The target is a plasmid stabilization system protein from Xanthobacter. Its binding site spans helices, strands and loops, and combines exposed hydrophobic side chains with charged residues and accessible backbone groups.

Target sequence: MAAVRSVKVHFTPVAQQDLAAILAYLRQHSPMGMRHVGSAIQQTIRLLAAEPFMGRPGVLPGTREFIVRGYPYIIAYEVDETRRELSIVSVIHTARQRP

Starting design, an 80-residue minibinder of four helices: MSEILRELEEEGGSLEEDLERYLEGFREGGPENLRLLLGEFREILAYHRRPQPGVSEESRRRIVRMLERAIERVERLLRQ

The predicted pose of the binder on its target:
């Protein structure tokens, strides 16, 4: 009886810039990697849209984080359950995180 | 770019299907990426083993089951 709930996904301007930079770098250095990373990010976000609380609490209050499958990237996002929205706040390379 | 963003803004399938697609890519990761992912999954699982404000118990238990399956899959890949 439970219906699958739809969650609308948005990218903030920062997240769009992050994604563009990652893909531009990969297009120049590993075009096949660009396609694979793009797909991996897509599938990770689809999973988060289906279960928004899967990620752990992020560094900033109100955000959550989840790792991109098979690649060293983290999706930082916010959940607005009242509006059924998931906002992608940034896409971060894990090597840039503090030890 | 706009194609990827457009596709990402579409509604996903069922949770089970999305989890399977997410896990499918682990076969292509090297051992170091798999160990990183395993550590992340274990931390997230530990977080969800406790009740959380604003998260229903049904959702929490579903998340725990999914994380346990993901961890087992990554551990299996590391043994190969």

At the start, the binder's first helix lies against target Phe11, Gln42 and Ile45, and its second covers the surface around target Leu47. The third reaches target Phe66 and the loop from Phe53 to Pro57, while the fourth meets target Glu51, Phe53 and Met54. Each step makes one or two substitutions in the working design, the best variant so far, and is judged against it. All structures and changes in binding are computed rather than measured.

Step 1 combines L8F and H48W, following which the complex is predicted to be less stable. Binder Leu8 normally sits among target Phe11, Gln42 and Ile45, and binder His48 hydrogen-bonds to the backbone of target Phe53 and Met54. The variant cannot be placed reliably on the target. Larger rings could disturb either site, but their effects cannot be separated here.

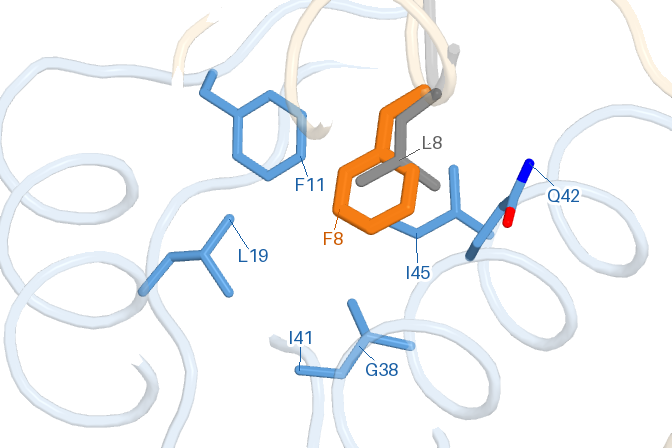
L8F near target Phe11, Gln42 and Ile45, with the old side chain in gray, the new one in orange and target residues in blue. In every panel, a dashed line is a polar contact in that particular model; the text follows the consensus of the predictions, so the two can differ.

Should the binder carry L5F, as in step 2, its predicted affinity holds steady. Leu5, in the first helix, touches target Phe11, and phenylalanine extends that contact to target Leu19, Ile41 and Gln42. Other contacts shift, and binder Tyr22 loses its hydrogen bond to the backbone of target Ile67, so gains and losses may cancel. Leucine is retained.

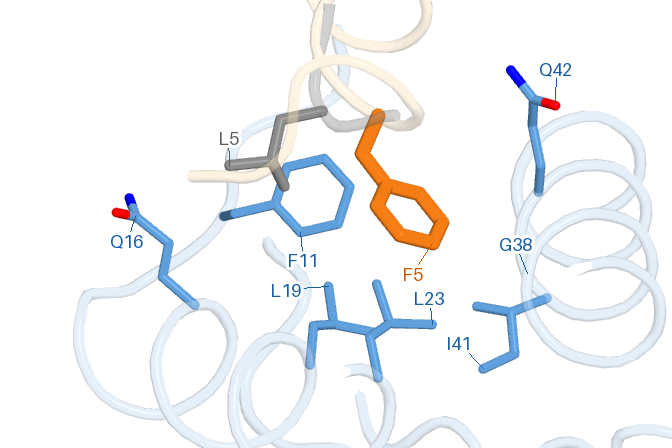
L5F with target Phe11, Leu19, Ile41 and Gln42.

With G25S and R62F in step 3, predicted binding suffers. Binder Gly25, in the second helix, only grazes target Arg69, whereas binder Arg62, in the fourth, forms a salt bridge with target Glu51. No dependable arrangement emerges for the variant. Loss of the charge pair is a plausible cause, although the serine may also contribute.

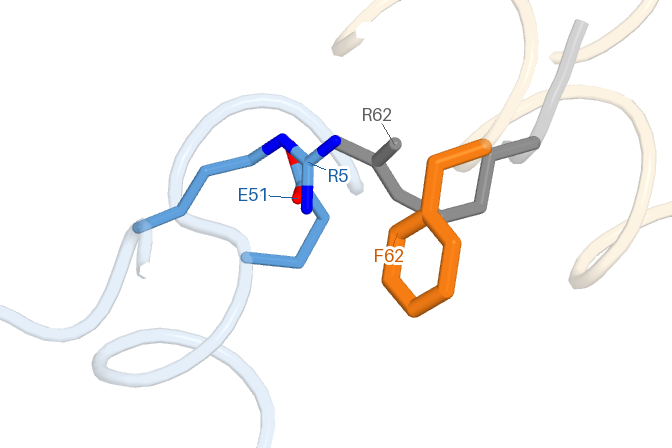
R62F with target Arg5 and Glu51.

Following L19M in step 4, the modelled complex is about equally stable. Both side chains rest against target Leu47 from the second helix, consistent with one flexible hydrophobic residue standing in for another. Elsewhere, binder Met66 gains contact with target Met54 and binder Glu40 loses contact with target Ile67. The substitution is not kept.

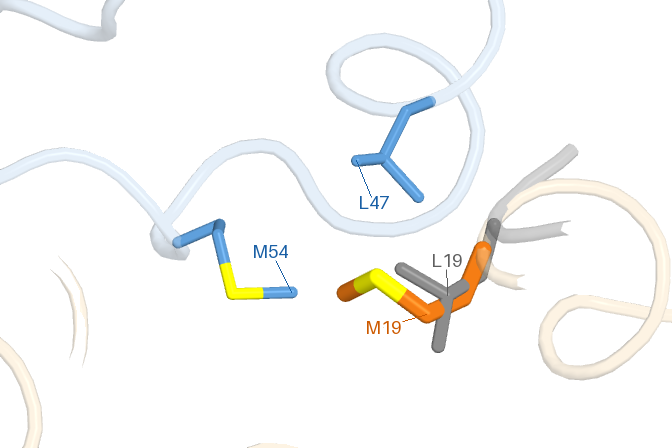
L19M beside target Leu47 and Met54.

Should the binder carry both D18T and H48F (step 5), its affinity is expected to fall. Binder Asp18 lies against target Arg46 and Leu47, and binder His48 bonds to the target backbone at Phe53 and Met54. Phenylalanine lacks the ring nitrogens needed for such bonds, which may explain the decline. However, the variant's placement is uncertain and neither substitution is tested alone.

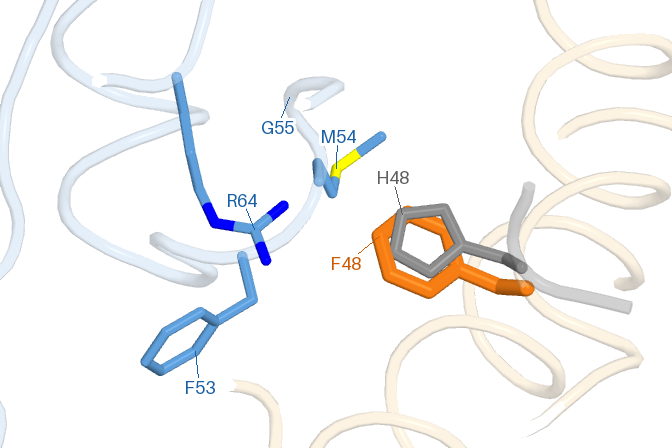
H48F near target Phe53, Met54, Gly55 and Arg64.

In the case of E11L, step 6, computed binding suffers. Glu11, in the loop after the binder's first helix, touches target Ser6 and hydrogen-bonds to it. A leucine side chain cannot make that bond, but without a trustworthy structure for the variant the cause remains open. The starting design is still the working design.

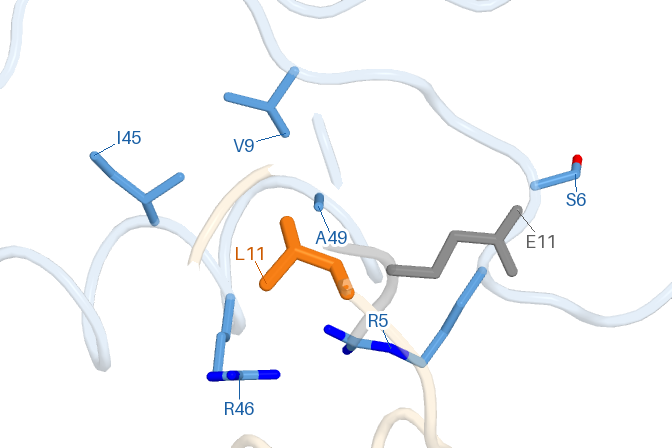
E11L with target Ser6, Val9, Ile45 and Arg46.

Following E7H in step 7, the complex is predicted to be about as stable as before. Binder Glu7, in the first helix, makes a backbone hydrogen bond to target Arg46, while histidine instead leans on target Gln42. Binder Met66 also comes against target Met54. The exchange appears roughly even, and glutamate stays.

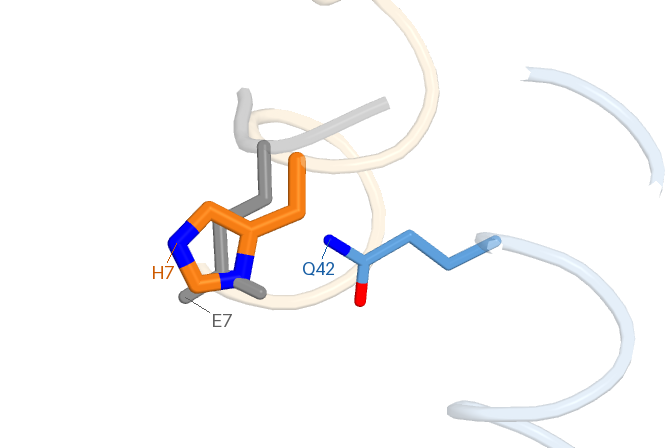
E7H next to target Gln42.

Should the binder carry G29V (step 8), its predicted affinity rises sharply. Gly29, in the loop between the second and third helices, has no persistent target contact, whereas valine rests on target Gly70. Binder His48 adds a hydrogen bond to the backbone of target Gly55, and binder Tyr47 and Met66 gain contact with target Arg56 and Glu51, respectively, although binder Leu15 leaves Glu51. Valine probably covers backbone left exposed by the target glycine, and may also stiffen the binder loop. G29V enters the working design.

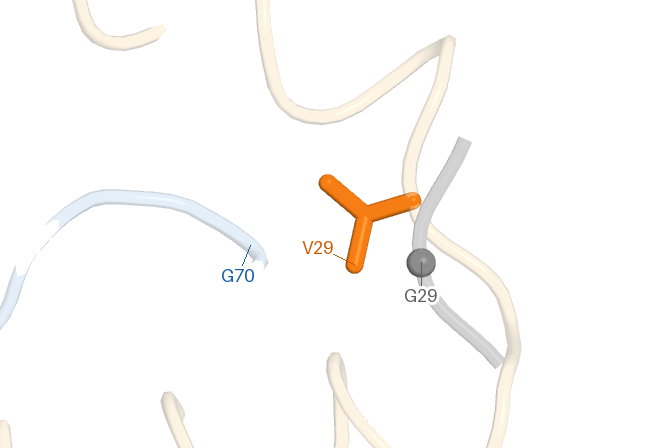
G29V next to target Gly70.

As for E32L in step 9, predicted binding is essentially unaffected. Neither glutamate nor leucine at this third-helix position makes lasting contact with the target, so the added hydrophobic surface apparently has nothing to cover. It is not carried forward.

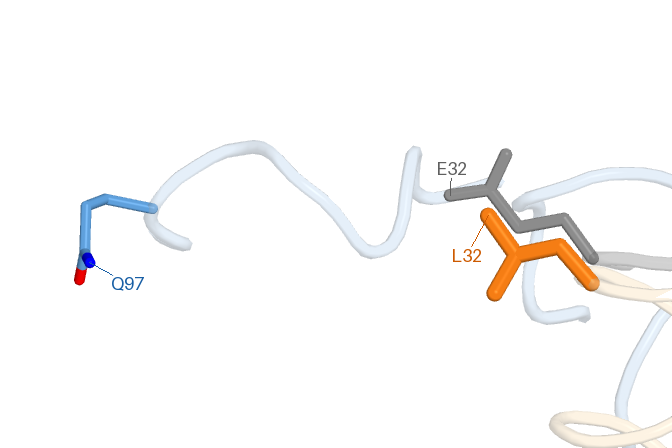
E32L shown with target Gln97.

Following D18I and G54V in step 10, the modelled complex is more stable. In the second helix, Ile18 keeps the contacts of aspartate with target Arg46 and Leu47, and its hydrocarbon side chain may suit the leucine better. Binder loop residue 54 brushes target Phe53 before and after, and trades a marginal contact with target Glu81 for one with Arg64. Binder Glu11 gains contact with target Arg46, while hydrogen bonds around target Ile67 and Arg69 rearrange and binder Tyr22 leaves target Phe66. Neither substitution can be credited alone, and both join the working design.

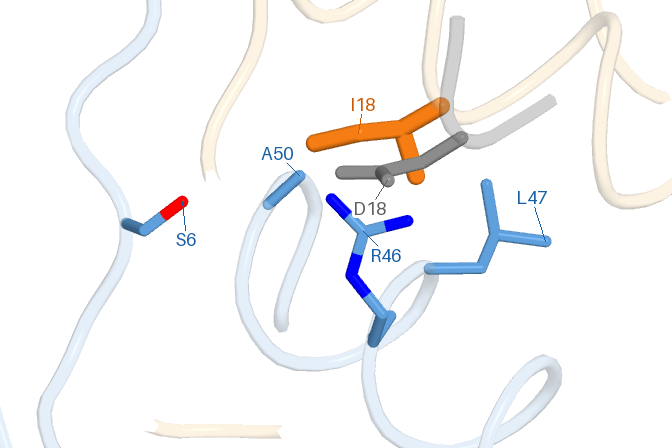
D18I with target Arg46, Leu47 and Ala50.

Should the binder carry L5V (step 11), its affinity is expected to hold steady. The shorter side chain still reaches target Phe11, although binder Glu11 loses contact with target Arg46. Together with L5F, this suggests that position 5 accepts hydrophobic residues of several sizes. Leucine remains.

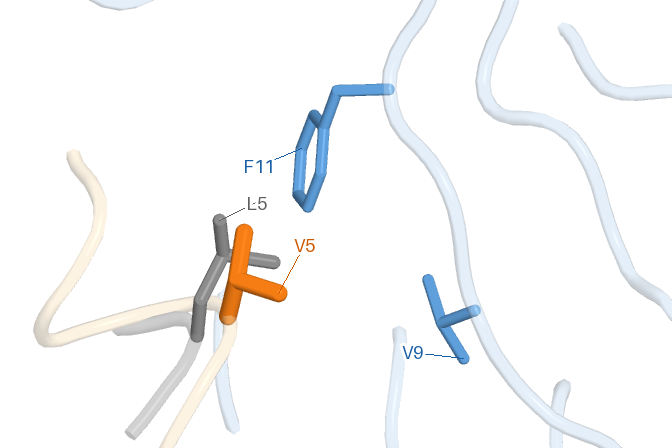
L5V beside target Val9 and Phe11.

With R21L in step 12, computed binding is about the same. Binder Arg21, in the second helix, touches target Gln43 but sits near the like charge of target Arg46. Leucine removes both the contact and the potential repulsion, and its backbone hydrogen-bonds to target Arg69. These effects may offset one another, and the substitution is set aside.

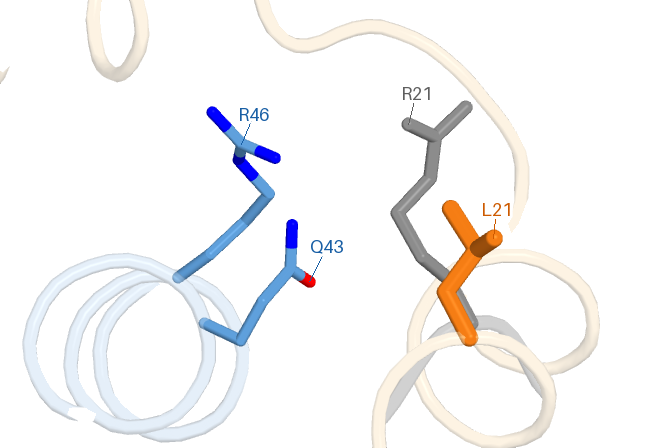
R21L near target Gln43 and Arg46.

Following H48W alone in step 13, the complex is predicted to be less stable. In the working design, His48 hydrogen-bonds from the third helix to the backbone of target Phe53, Met54 and Gly55. Tryptophan keeps only the bond to Met54 and lies against Phe53, while binder Ile18 gains contact with target Ala50. The added nonpolar contact seems unable to replace histidine's compact polar fit, a reading consistent with both earlier paired substitutions involving this position. Histidine stays.

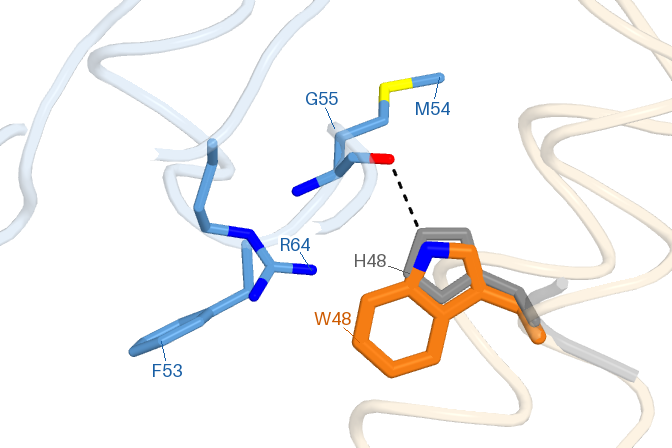
H48W with target Phe53, Met54, Gly55 and Arg64.

Should the binder carry E7D (step 14), its modelled affinity is largely unchanged. Binder Glu7 now both touches target Gln42 and hydrogen-bonds to it. Aspartate, one methylene shorter, preserves the bond but gives up the packing, apparently at little cost. It is not adopted.

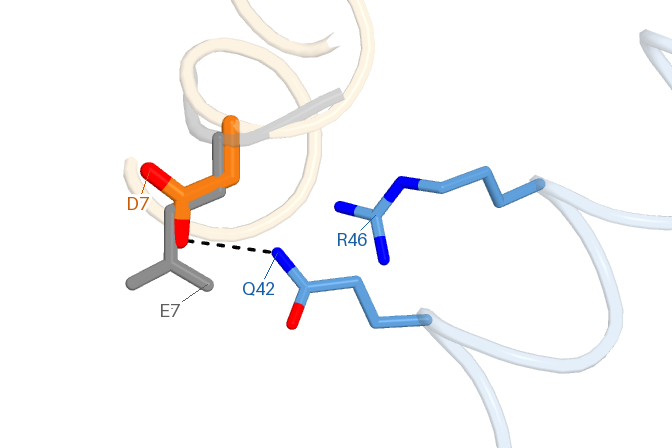
E7D near target Gln42 and Arg46.

For E7T in step 15, predicted binding is likewise unaffected. Threonine stays against target Gln42 but loses the hydrogen bond made by glutamate. With histidine, aspartate and threonine all tolerated, neither the charge nor that bond appears essential at binder position 7. The working design keeps glutamate.

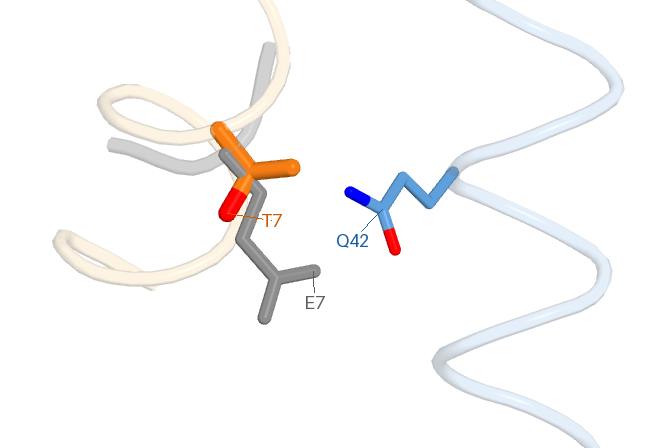
E7T beside target Gln42.

Following L37N in step 16, the computed complex is more stable. Leu37, in the binder's third helix, contacts target Ile67. Asparagine maintains this contact and adds a hydrogen bond to the backbone of target Gly70, while binder Tyr22 loses its backbone bond to target Arg69. The gain probably comes from the amide satisfying a target backbone group that leucine cannot. L37N is carried forward.

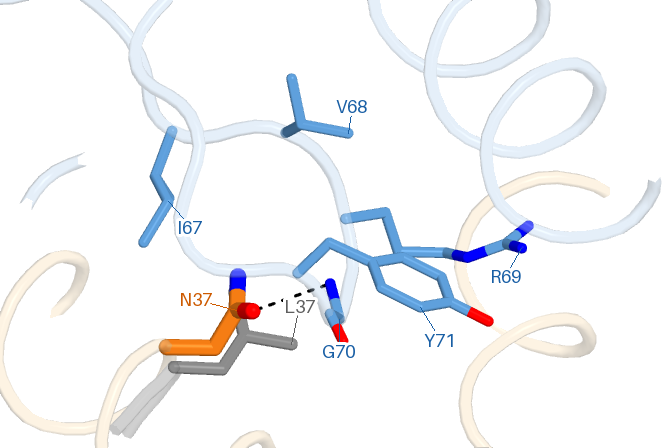
L37N with the target segment from Ile67 to Tyr71, including Gly70.

Should the binder carry E11F and V55A (step 17), its predicted affinity stays level. Binder Glu11 by now forms a salt bridge with target Arg46, whereas phenylalanine finds no stable partner. In the loop after the third helix, Ala55 preserves the contact of valine with target Phe53, and binder Ser59 gains a hydrogen bond to target Glu51. The salt bridge may be dispensable or compensated, and the contacts do not explain why E11L fares worse in the starting design. Neither substitution is kept.

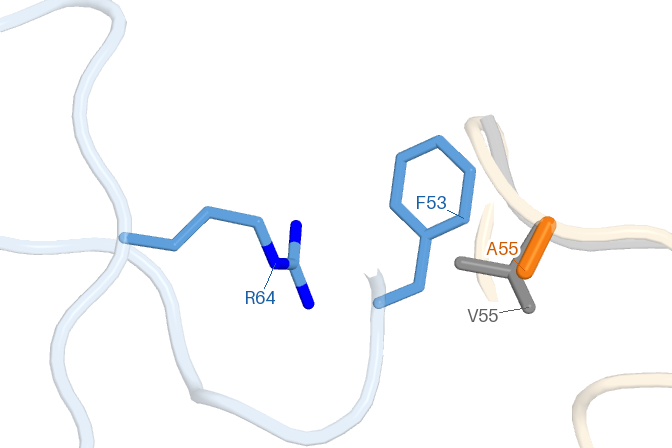
V55A near target Phe53 and Arg64.

On the matter of G13W, step 18, modelled binding is little changed. Gly13, in the loop before the binder's second helix, has no consistent target contact. Tryptophan at this position forms a hydrogen bond with target Val4, but between the two backbones, so the large ring seems to add little. Glycine is retained.

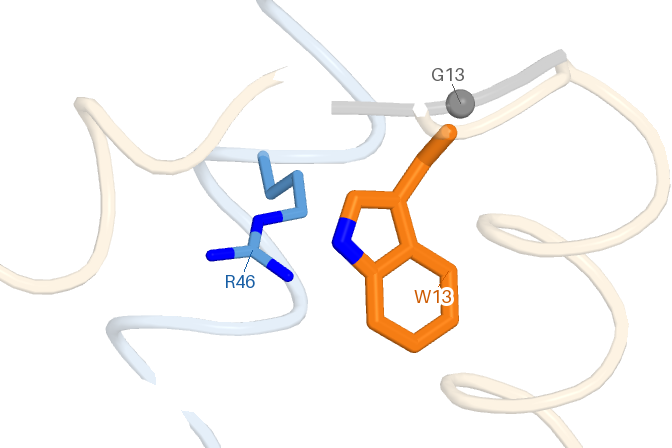
G13W shown with target Arg46.

Following Y22L in step 19, the complex is predicted to be similarly stable. Binder Tyr22, in the second helix, lies against target Thr44, Leu47 and Arg69. Leucine keeps these contacts, reaches target Gln43 and bonds through its backbone to target Arg69. Binder Phe26 and Phe41 gain contact with target Gly70 and Ile67, respectively, while binder Met66 leaves target Glu51. An aromatic ring therefore appears unnecessary here, but leucine offers no clear advantage and is not adopted.

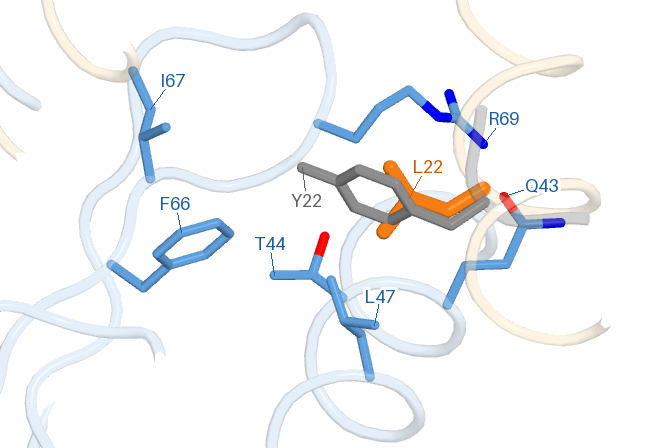
Y22L with target Gln43, Thr44, Leu47 and Arg69.

The best design overall is the one from step 16, which carries D18I, G29V, L37N and G54V. It is predicted to bind far better than the starting design, and its interface is modelled with confidence.

Final sequence: MSEILRELEEEGGSLEEILERYLEGFREVGPENLRLNLGEFREILAYHRRPQPVVSEESRRRIVRMLERAIERVERLLRQ

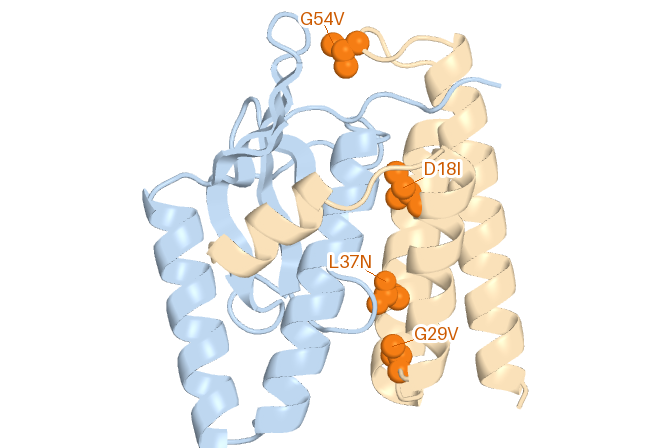
The whole final complex, with the target in pale blue, the binder in pale orange and side chains that differ from the start as orange spheres.

Against this target, the predictions favor a binder that engages the backbone of two loops. At target Gly70, they favor a small branched hydrophobic residue, valine, at binder position 29 and a hydrogen-bonding amide, asparagine, at position 37. Along target Phe53 to Gly55, they favor histidine at binder position 48. Isoleucine at binder position 18 and valine at 54 are favored as a pair.

Hydrophobic contacts carry much of the remaining modelled interface. Binder Leu5 and Leu8 cover target Phe11 and Ile45, binder Leu19 and Tyr22 cover target Leu47, binder Phe41 and Ile44 meet target Phe66, and binder Ile63, Met66 and Leu67 surround target Met54. Salt bridges join binder Glu40 and Glu43 to target Arg56, and binder Arg62 to target Glu51, although none of these is tested in isolation. Binder positions 5, 19 and 22 tolerate the other hydrophobic residues tried, and position 7 accepts several polar ones. The predictions show no benefit from hydrophobic bulk at binder positions 13 or 32. They argue against tryptophan at 48 and, in the starting design, leucine at 11, and less directly, on the evidence of paired substitutions, against phenylalanine at 8, 48 or 62.